The target was a response regulator from Catellatospora, possibly a single domain of the full protein, and the binder was a 64-residue minibinder.

Target sequence: MPDRSPLRILLVEDDAGDALLVADALDTFGLAESIFHVEDGDQALTFLQDASSPRPDLVLLDLNLPRVSGHTVLSAVKNDQRLSTIPVVVFSTSSNPDDVQASYGSHANAYVVKPQDIDGYDEVIGAIYRFFDEIALRSPAPAA

Starting binder sequence: RLDIEIYFFAPKGLTPEEQADQAELYADAFEELVRRSTTFSPALREGLLEAAEQSRAFVAELRQ

Folding the sequences together gives this model.
Amino acid sequence: MPDRSPLRILLVEDDAGDALLVADALDTFGLAESIFHVEDGDQALTFLQDASSPRPDLVLLDLNLPRVSGHTVLSAVKNDQRLSTIPVVVFSTSSNPDDVQASYGSHANAYVVKPQDIDGYDEVIGAIYRFFDEIALRSPAPAA
Amino acid sequence: RLDIEIYFFAPKGLTPEEQADQAELYADAFEELVRRSTTFSPALREGLLEAAEQSRAFVAELRQ
């Protein structure tokens, strides 16, 4: 097990069941205190723009959000110089290539199709975490 | 049923050459994760390898 700090993850998901599945999948990595959950786009933007909030290392974003869409959140993050370097992974039920392309055009860093069962959820979320923790973000944790 | 679909995209602001280099690095990384793990299901292995193949196809497209 690496001795670096766990990644801080902002989960933007309005469905309490899906949010629980994501949190449970990440629990195997000891991340319970590193996951921050918001339920809509306004909360996500408030969290990201609040200097007193922890800066996430990764955003998991459902596009289907009430009131403020996930597309609006994605665009706001990627057009803000302070936030644009935070990877945003879209996590969606759709496997439609047009939806994948739209997320690419909005500068998402990854698009992941939600699996239909709990075992798939655990595996996909675990693989995403390991990819970013071990390879894509390979920066050492801040000297703390 | 346990089809796992993952797509990775280059960060905003990279040149096409930089995008190709990063996509190739990610493809290598997906294959390495599959090689290291003894616990990945067949569905996850296939999903990661498909992501690697798509990343390499993207590299080939950019480098034409």

The site on the target comprised a strand (A110 to V113), a helix bearing V100 and Y104, the loop between them (H107 to N109), and a helical stretch from E123 to R138. All structures and binding outcomes here came from a prediction model, and none was measured in an experiment. Each variant was compared with the parent sequence, meaning the best design up to that point. Mutations always refer to the binder.

The first variant, L48Q in the binder's second helix, was computed to be unfavorable. It replaced a hydrophobic side chain with a polar amide. Neither this variant nor the starting design could be placed reliably on the target, so contacts offered no explanation.

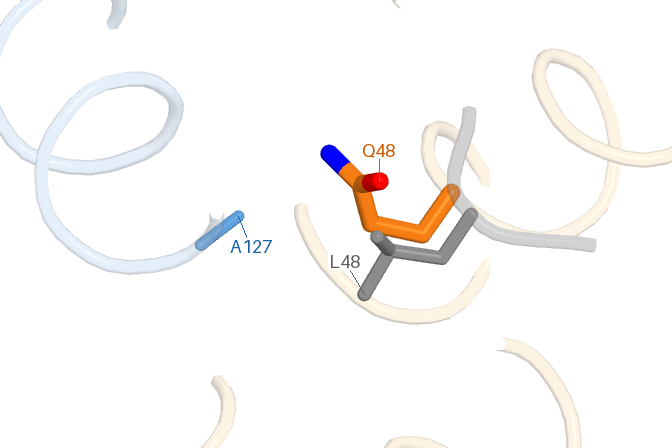
L48Q beside target A127, with the old side chain in gray, the new one in orange and the target in blue. These views use one predicted model apiece and draw its polar contacts as dashes; the description keeps to bonds found in a majority of the models.

I4P, in a loop near the binder's N-terminus, lowered predicted affinity. Proline restricts the backbone and lacks an amide hydrogen, which may have been awkward just ahead of the binder's strand. The binding mode remained uncertain.

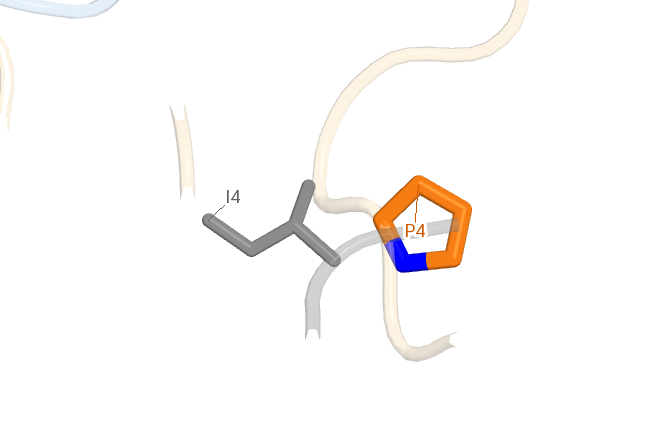
I4P, with the old binder laid onto the new pose and no target residue near enough to draw.

With Y7L/L44N, the design was expected to be a weaker binder. The strand lost an aromatic ring and the second helix traded leucine for a small polar residue. With no dependable model of the complex, neither change could be singled out.

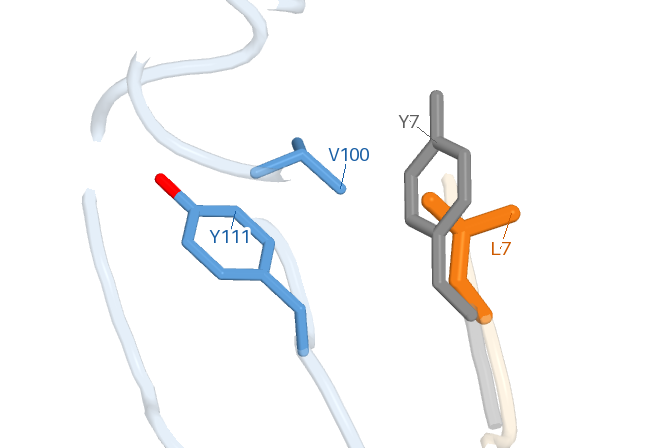
Y7L with target V100 and Y111.

L2V/F58M left predicted affinity about the same. Both positions, one in the N-terminal loop and one in the second helix, stayed hydrophobic. The placement was still unresolved, and the parent sequence was kept.

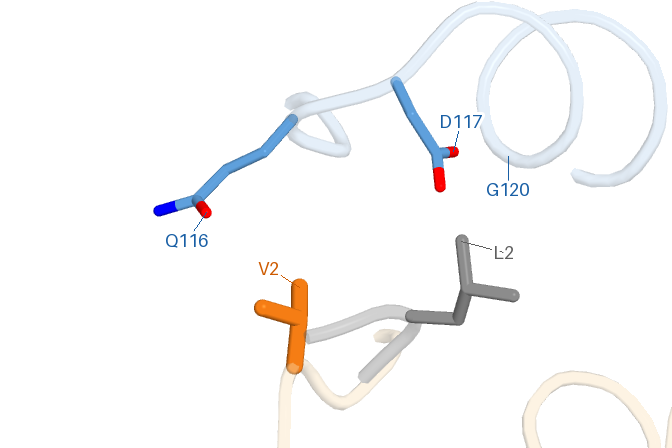
L2V with target Q116, D117 and G120.

The variant A29E/L44R was computed to be unfavorable. It put a charge in place of a nonpolar side chain in each of the binder's helices. Charges are costly to bury, but no trustworthy pose showed whether that happened here.

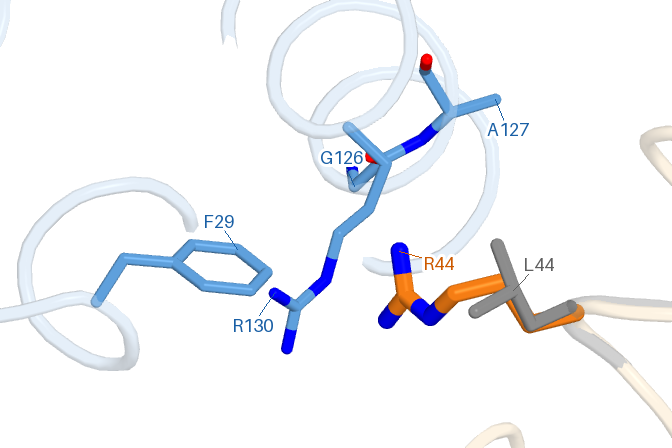
L44R with target F29, G126, A127 and R130, the old binder laid onto the new pose.

Predicted affinity was lower for E5K/Y26R, which reversed a charge on the strand and exchanged a ring in the first helix for arginine. The binder became more positive, though its uncertain position left the cause open.

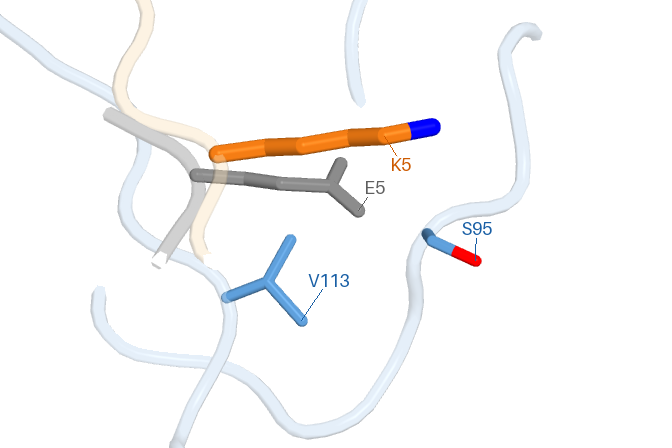
E5K with target S95 and V113.

L33F/T39S made no appreciable difference to predicted binding. It enlarged a hydrophobic residue in the first helix and removed a methyl group from the following loop. No clear binding mode emerged, and neither mutation was retained.

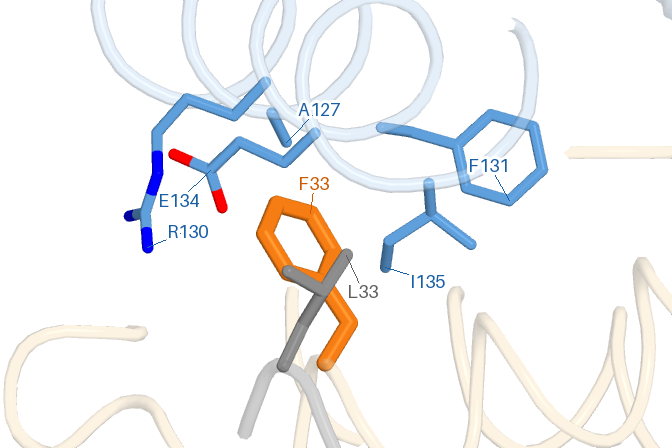
L33F with target A127, R130, F131, E134 and I135.

F9S/A29M was expected to bind more weakly. The loop after the strand lost a phenyl ring while the first helix gained a longer side chain. Again there were no reliable contacts to interpret.

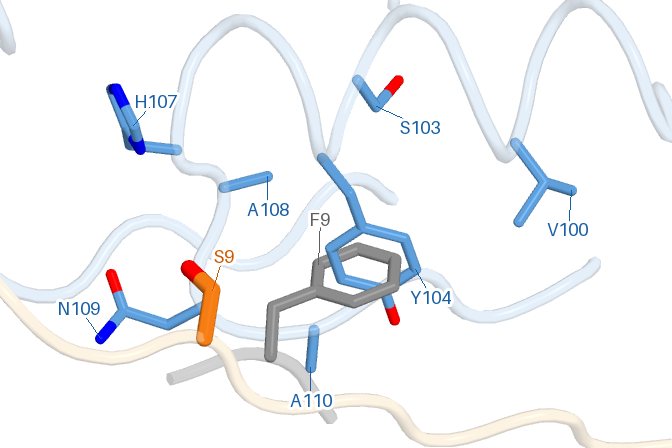
F9S with target V100, Y104 and the H107 to A110 segment.

Y26N/F30M was computed to be favorable, and the binder now had a well-defined position on the target. Both new side chains, a turn apart in the first helix, rested against target F131. Two bulky rings may have left too little room for F131, whereas a small asparagine and a flexible methionine could fit around it. The mutations were not tested separately, and both entered the parent sequence.

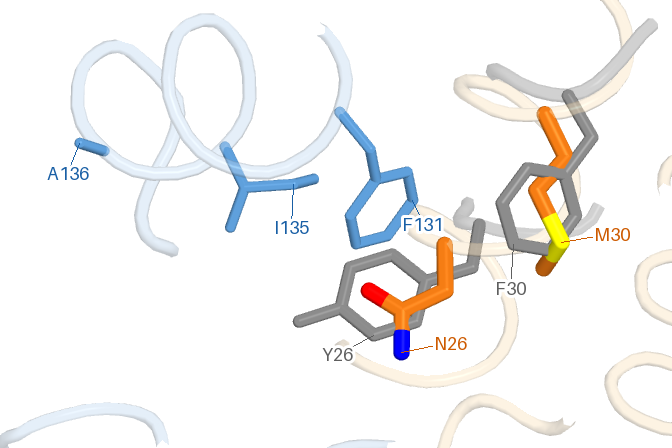
Y26N/F30M with target F131, I135 and A136.

Predicted affinity fell with F58D. In the parent sequence, F58 of the second helix lay against target Y104, while the aspartate made no lasting contact with the target. A short, charged side chain was probably a poor substitute for a ring beside tyrosine, although the earlier F58M, made without a reliable pose, had not established that a ring was required.

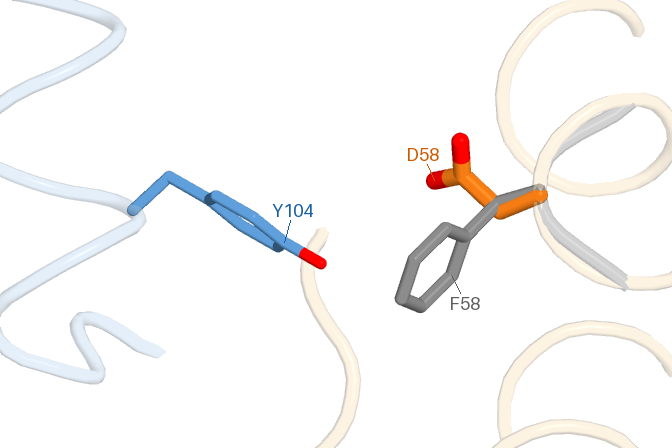
F58D with target Y104.

Y7I was expected to give a weaker binder. Y7 had touched target V100 and Y111, and its backbone had hydrogen-bonded to that of Y111, pairing the binder's strand with the target's. With isoleucine, the complex could no longer be modelled with confidence. Isoleucine generally suits strands and can make the same backbone bond, so the loss more likely reflected the tyrosine's reach and broad surface. The earlier Y7L result was consistent with this, though it included a second mutation.

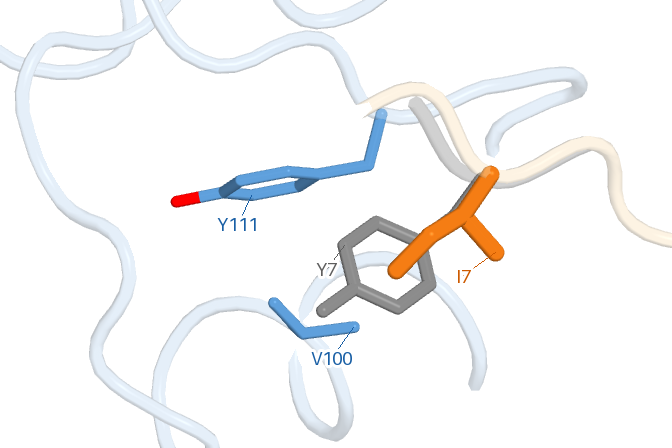
Y7I with target V100 and Y111.

L44M raised predicted affinity and was carried forward. Leucine at this position in the second helix had contacted target E123 and A127. Methionine kept those contacts and also reached V124, while binder F40 settled against A127. A longer, unbranched hydrophobic side chain seemed to fit this helical surface better. Asparagine and arginine here had each been part of an unfavorable pair, which agreed with a nonpolar preference without proving it.

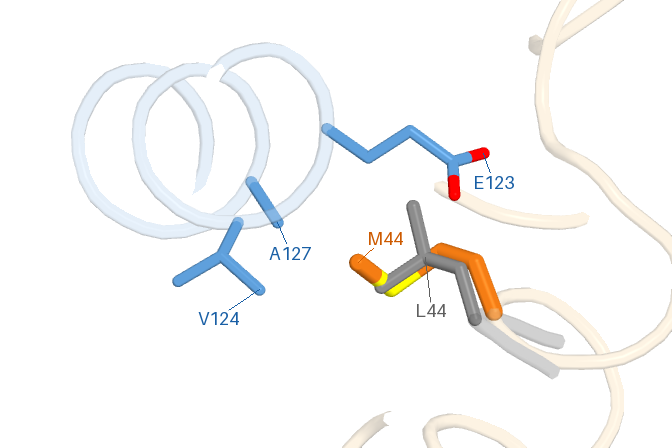
L44M with target E123, V124 and A127.

A10I, in the loop after the strand, was computed to be unfavorable. Alanine had only grazed target Y104, and isoleucine made no persistent contact. Binder I4, I6 and L33 gained contacts with target E123, V124 and A127, respectively. However, binder P11 left target N109, and the hydrogen bonds from binder G13 and Q19 to target H107 and Y104 disappeared. The branched side chain may have displaced the loop, costing more than the new packing returned.

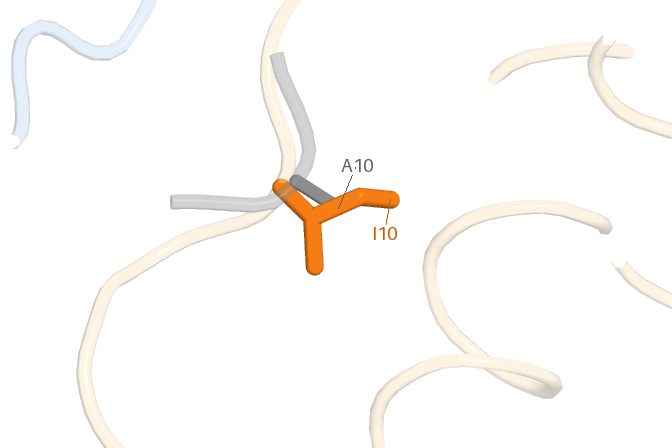
A10I, with no target residue near enough to draw.

Predicted affinity was much higher with L33V/S37T. In the first helix, L33 had contacted target R130 and F131, whereas the smaller valine touched only R130. In the following loop, S37 had no consistent partner, but threonine both hydrogen-bonded to R130 and lay against it. Binder A29 and E32 also came into contact with target E134, despite the like charges of the two glutamates.

The shorter residue at 33 may have let the helix sit closer, while threonine offered a hydroxyl for the arginine's polar end and a methyl for its nonpolar stem. Their separate contributions were unknown, and both joined the parent sequence.

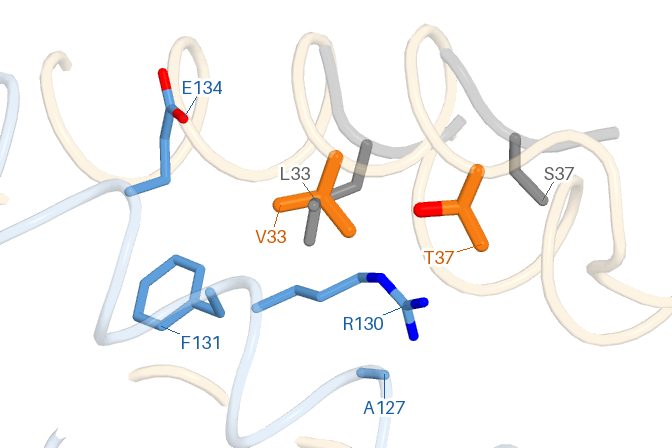
L33V/S37T with target A127, R130, F131 and E134.

The loop mutation K12L was expected to make a far weaker binder. Leucine still touched target Y104, as lysine had, but the hydrogen bond between binder Q19 and Y104 was lost. Branching or the missing charge may have disturbed the arrangement around the tyrosine, though the contacts only partly explained so large a drop.

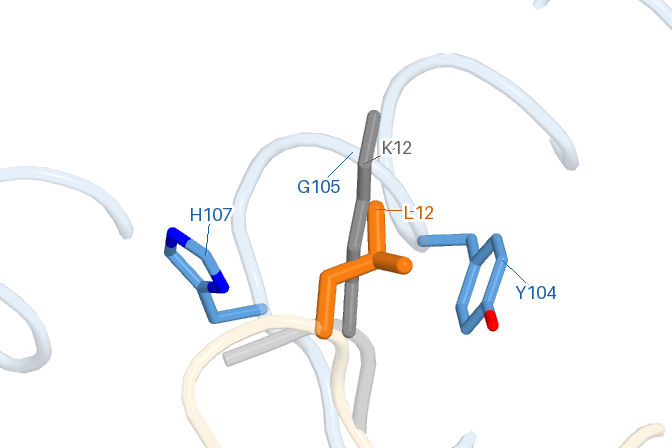
K12L with target Y104, G105 and H107.

F40R/S41G, in the loop between the binder's helices, was computed to be strongly unfavorable. F40 had covered target A127, and S41 had hydrogen-bonded to target E123 through both backbone and side chain. The variant had no reliable placement. Arginine brought a positive charge to a nonpolar contact near target R130, and glycine removed a hydroxyl and added flexibility, so either could have been responsible.

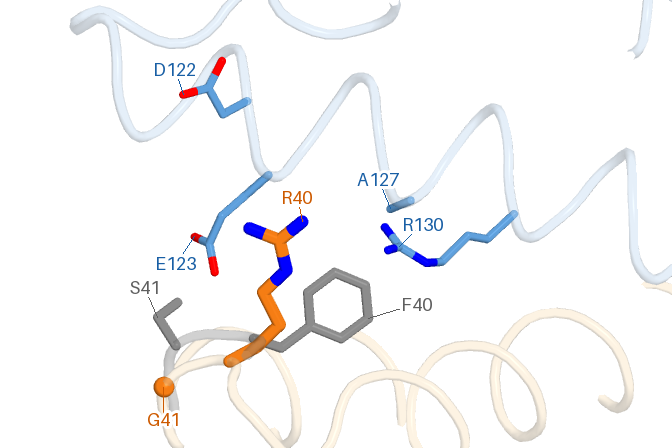
F40R/S41G with target D122, E123, A127 and R130, the variant laid onto the earlier design's pose.

For A29P/L48A, predicted affinity was much lower and the binding mode became uncertain. A29 had nestled against target F131, E134 and I135, while L48 had only brushed target A127. Proline probably distorted the first helix where it met the target, but shortening L48 could also have loosened the binder's own core.

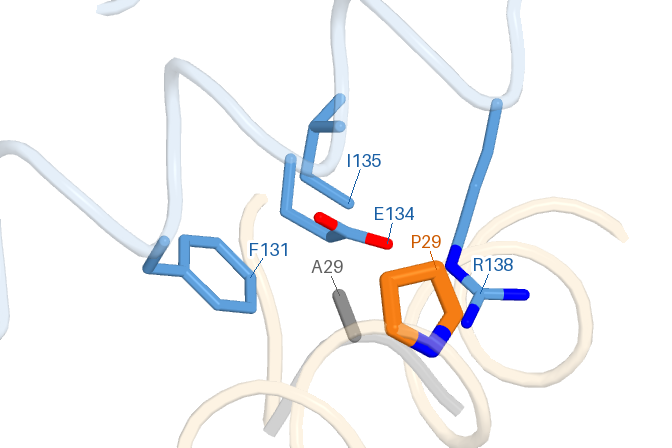
A29P with target F131, E134, I135 and R138, the variant laid onto the earlier design's pose.

E5R/F9L was also expected to bind far more weakly. Binder E5 had touched target V113 and formed a backbone hydrogen bond with it. F9 had lain among target V100, Y104 and A108 to Y111, with a backbone bond to N109. The variant lost its well-defined pose. Leucine may have underfilled the space the ring occupied, although the charge reversal at 5 could have contributed. Neither position was ever changed alone.

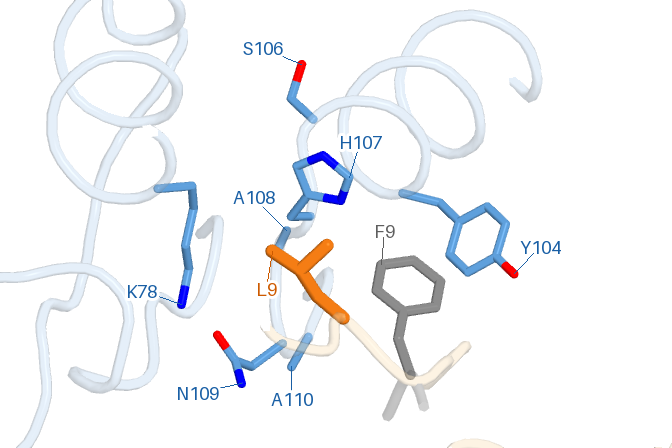
F9L with target K78, Y104 and the S106 to A110 segment, the variant laid onto the earlier design's pose.

The best design overall carried Y26N/F30M/L33V/S37T/L44M. Its predicted affinity was far higher than that of the starting design, and its interface was modelled with confidence.

Final binder sequence: RLDIEIYFFAPKGLTPEEQADQAELNADAMEEVVRRTTTFSPAMREGLLEAAEQSRAFVAELRQ

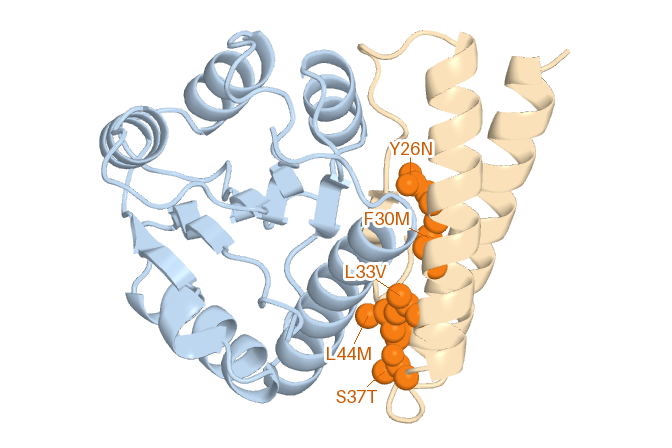
The final complex, with the target in pale blue, the binder in pale orange and the side chains that differ from the start as orange spheres.

The predictions favored a binder that paired with the target's strand and covered the helices on either side. Binder E5, Y7 and F9 supplied backbone hydrogen bonds to target V113, Y111 and N109. Aromatic side chains suited this segment, with Y7 against target V100 and Y111, F8 against A110, F131 and F132, and F9 beside Y104. Of these, only Y7 was tested alone. Near target Y104, the predictions preferred a small residue at binder position 10 and lysine over leucine at 12, which preserved the hydrogen bond from binder Q19.

Along the target's E123 to R138 stretch, they favored modest side chains at binder 26, 29 and 30 around target F131, valine at 33 with threonine at 37 against R130, and a flexible hydrophobic residue at 44 over V124 and A127. Binder F40 added nonpolar contact, S41 hydrogen-bonded to target E123, and R36 formed a salt bridge with target E134. Single mutations argued against proline at 4, isoleucine at 7 or 10, leucine at 12, glutamine at 48 and aspartate at 58. Paired mutations suggested, less firmly, avoiding bulky rings at both 26 and 30, a positive charge at 5, proline at 29, and the loss of F9 or the F40 and S41 pair.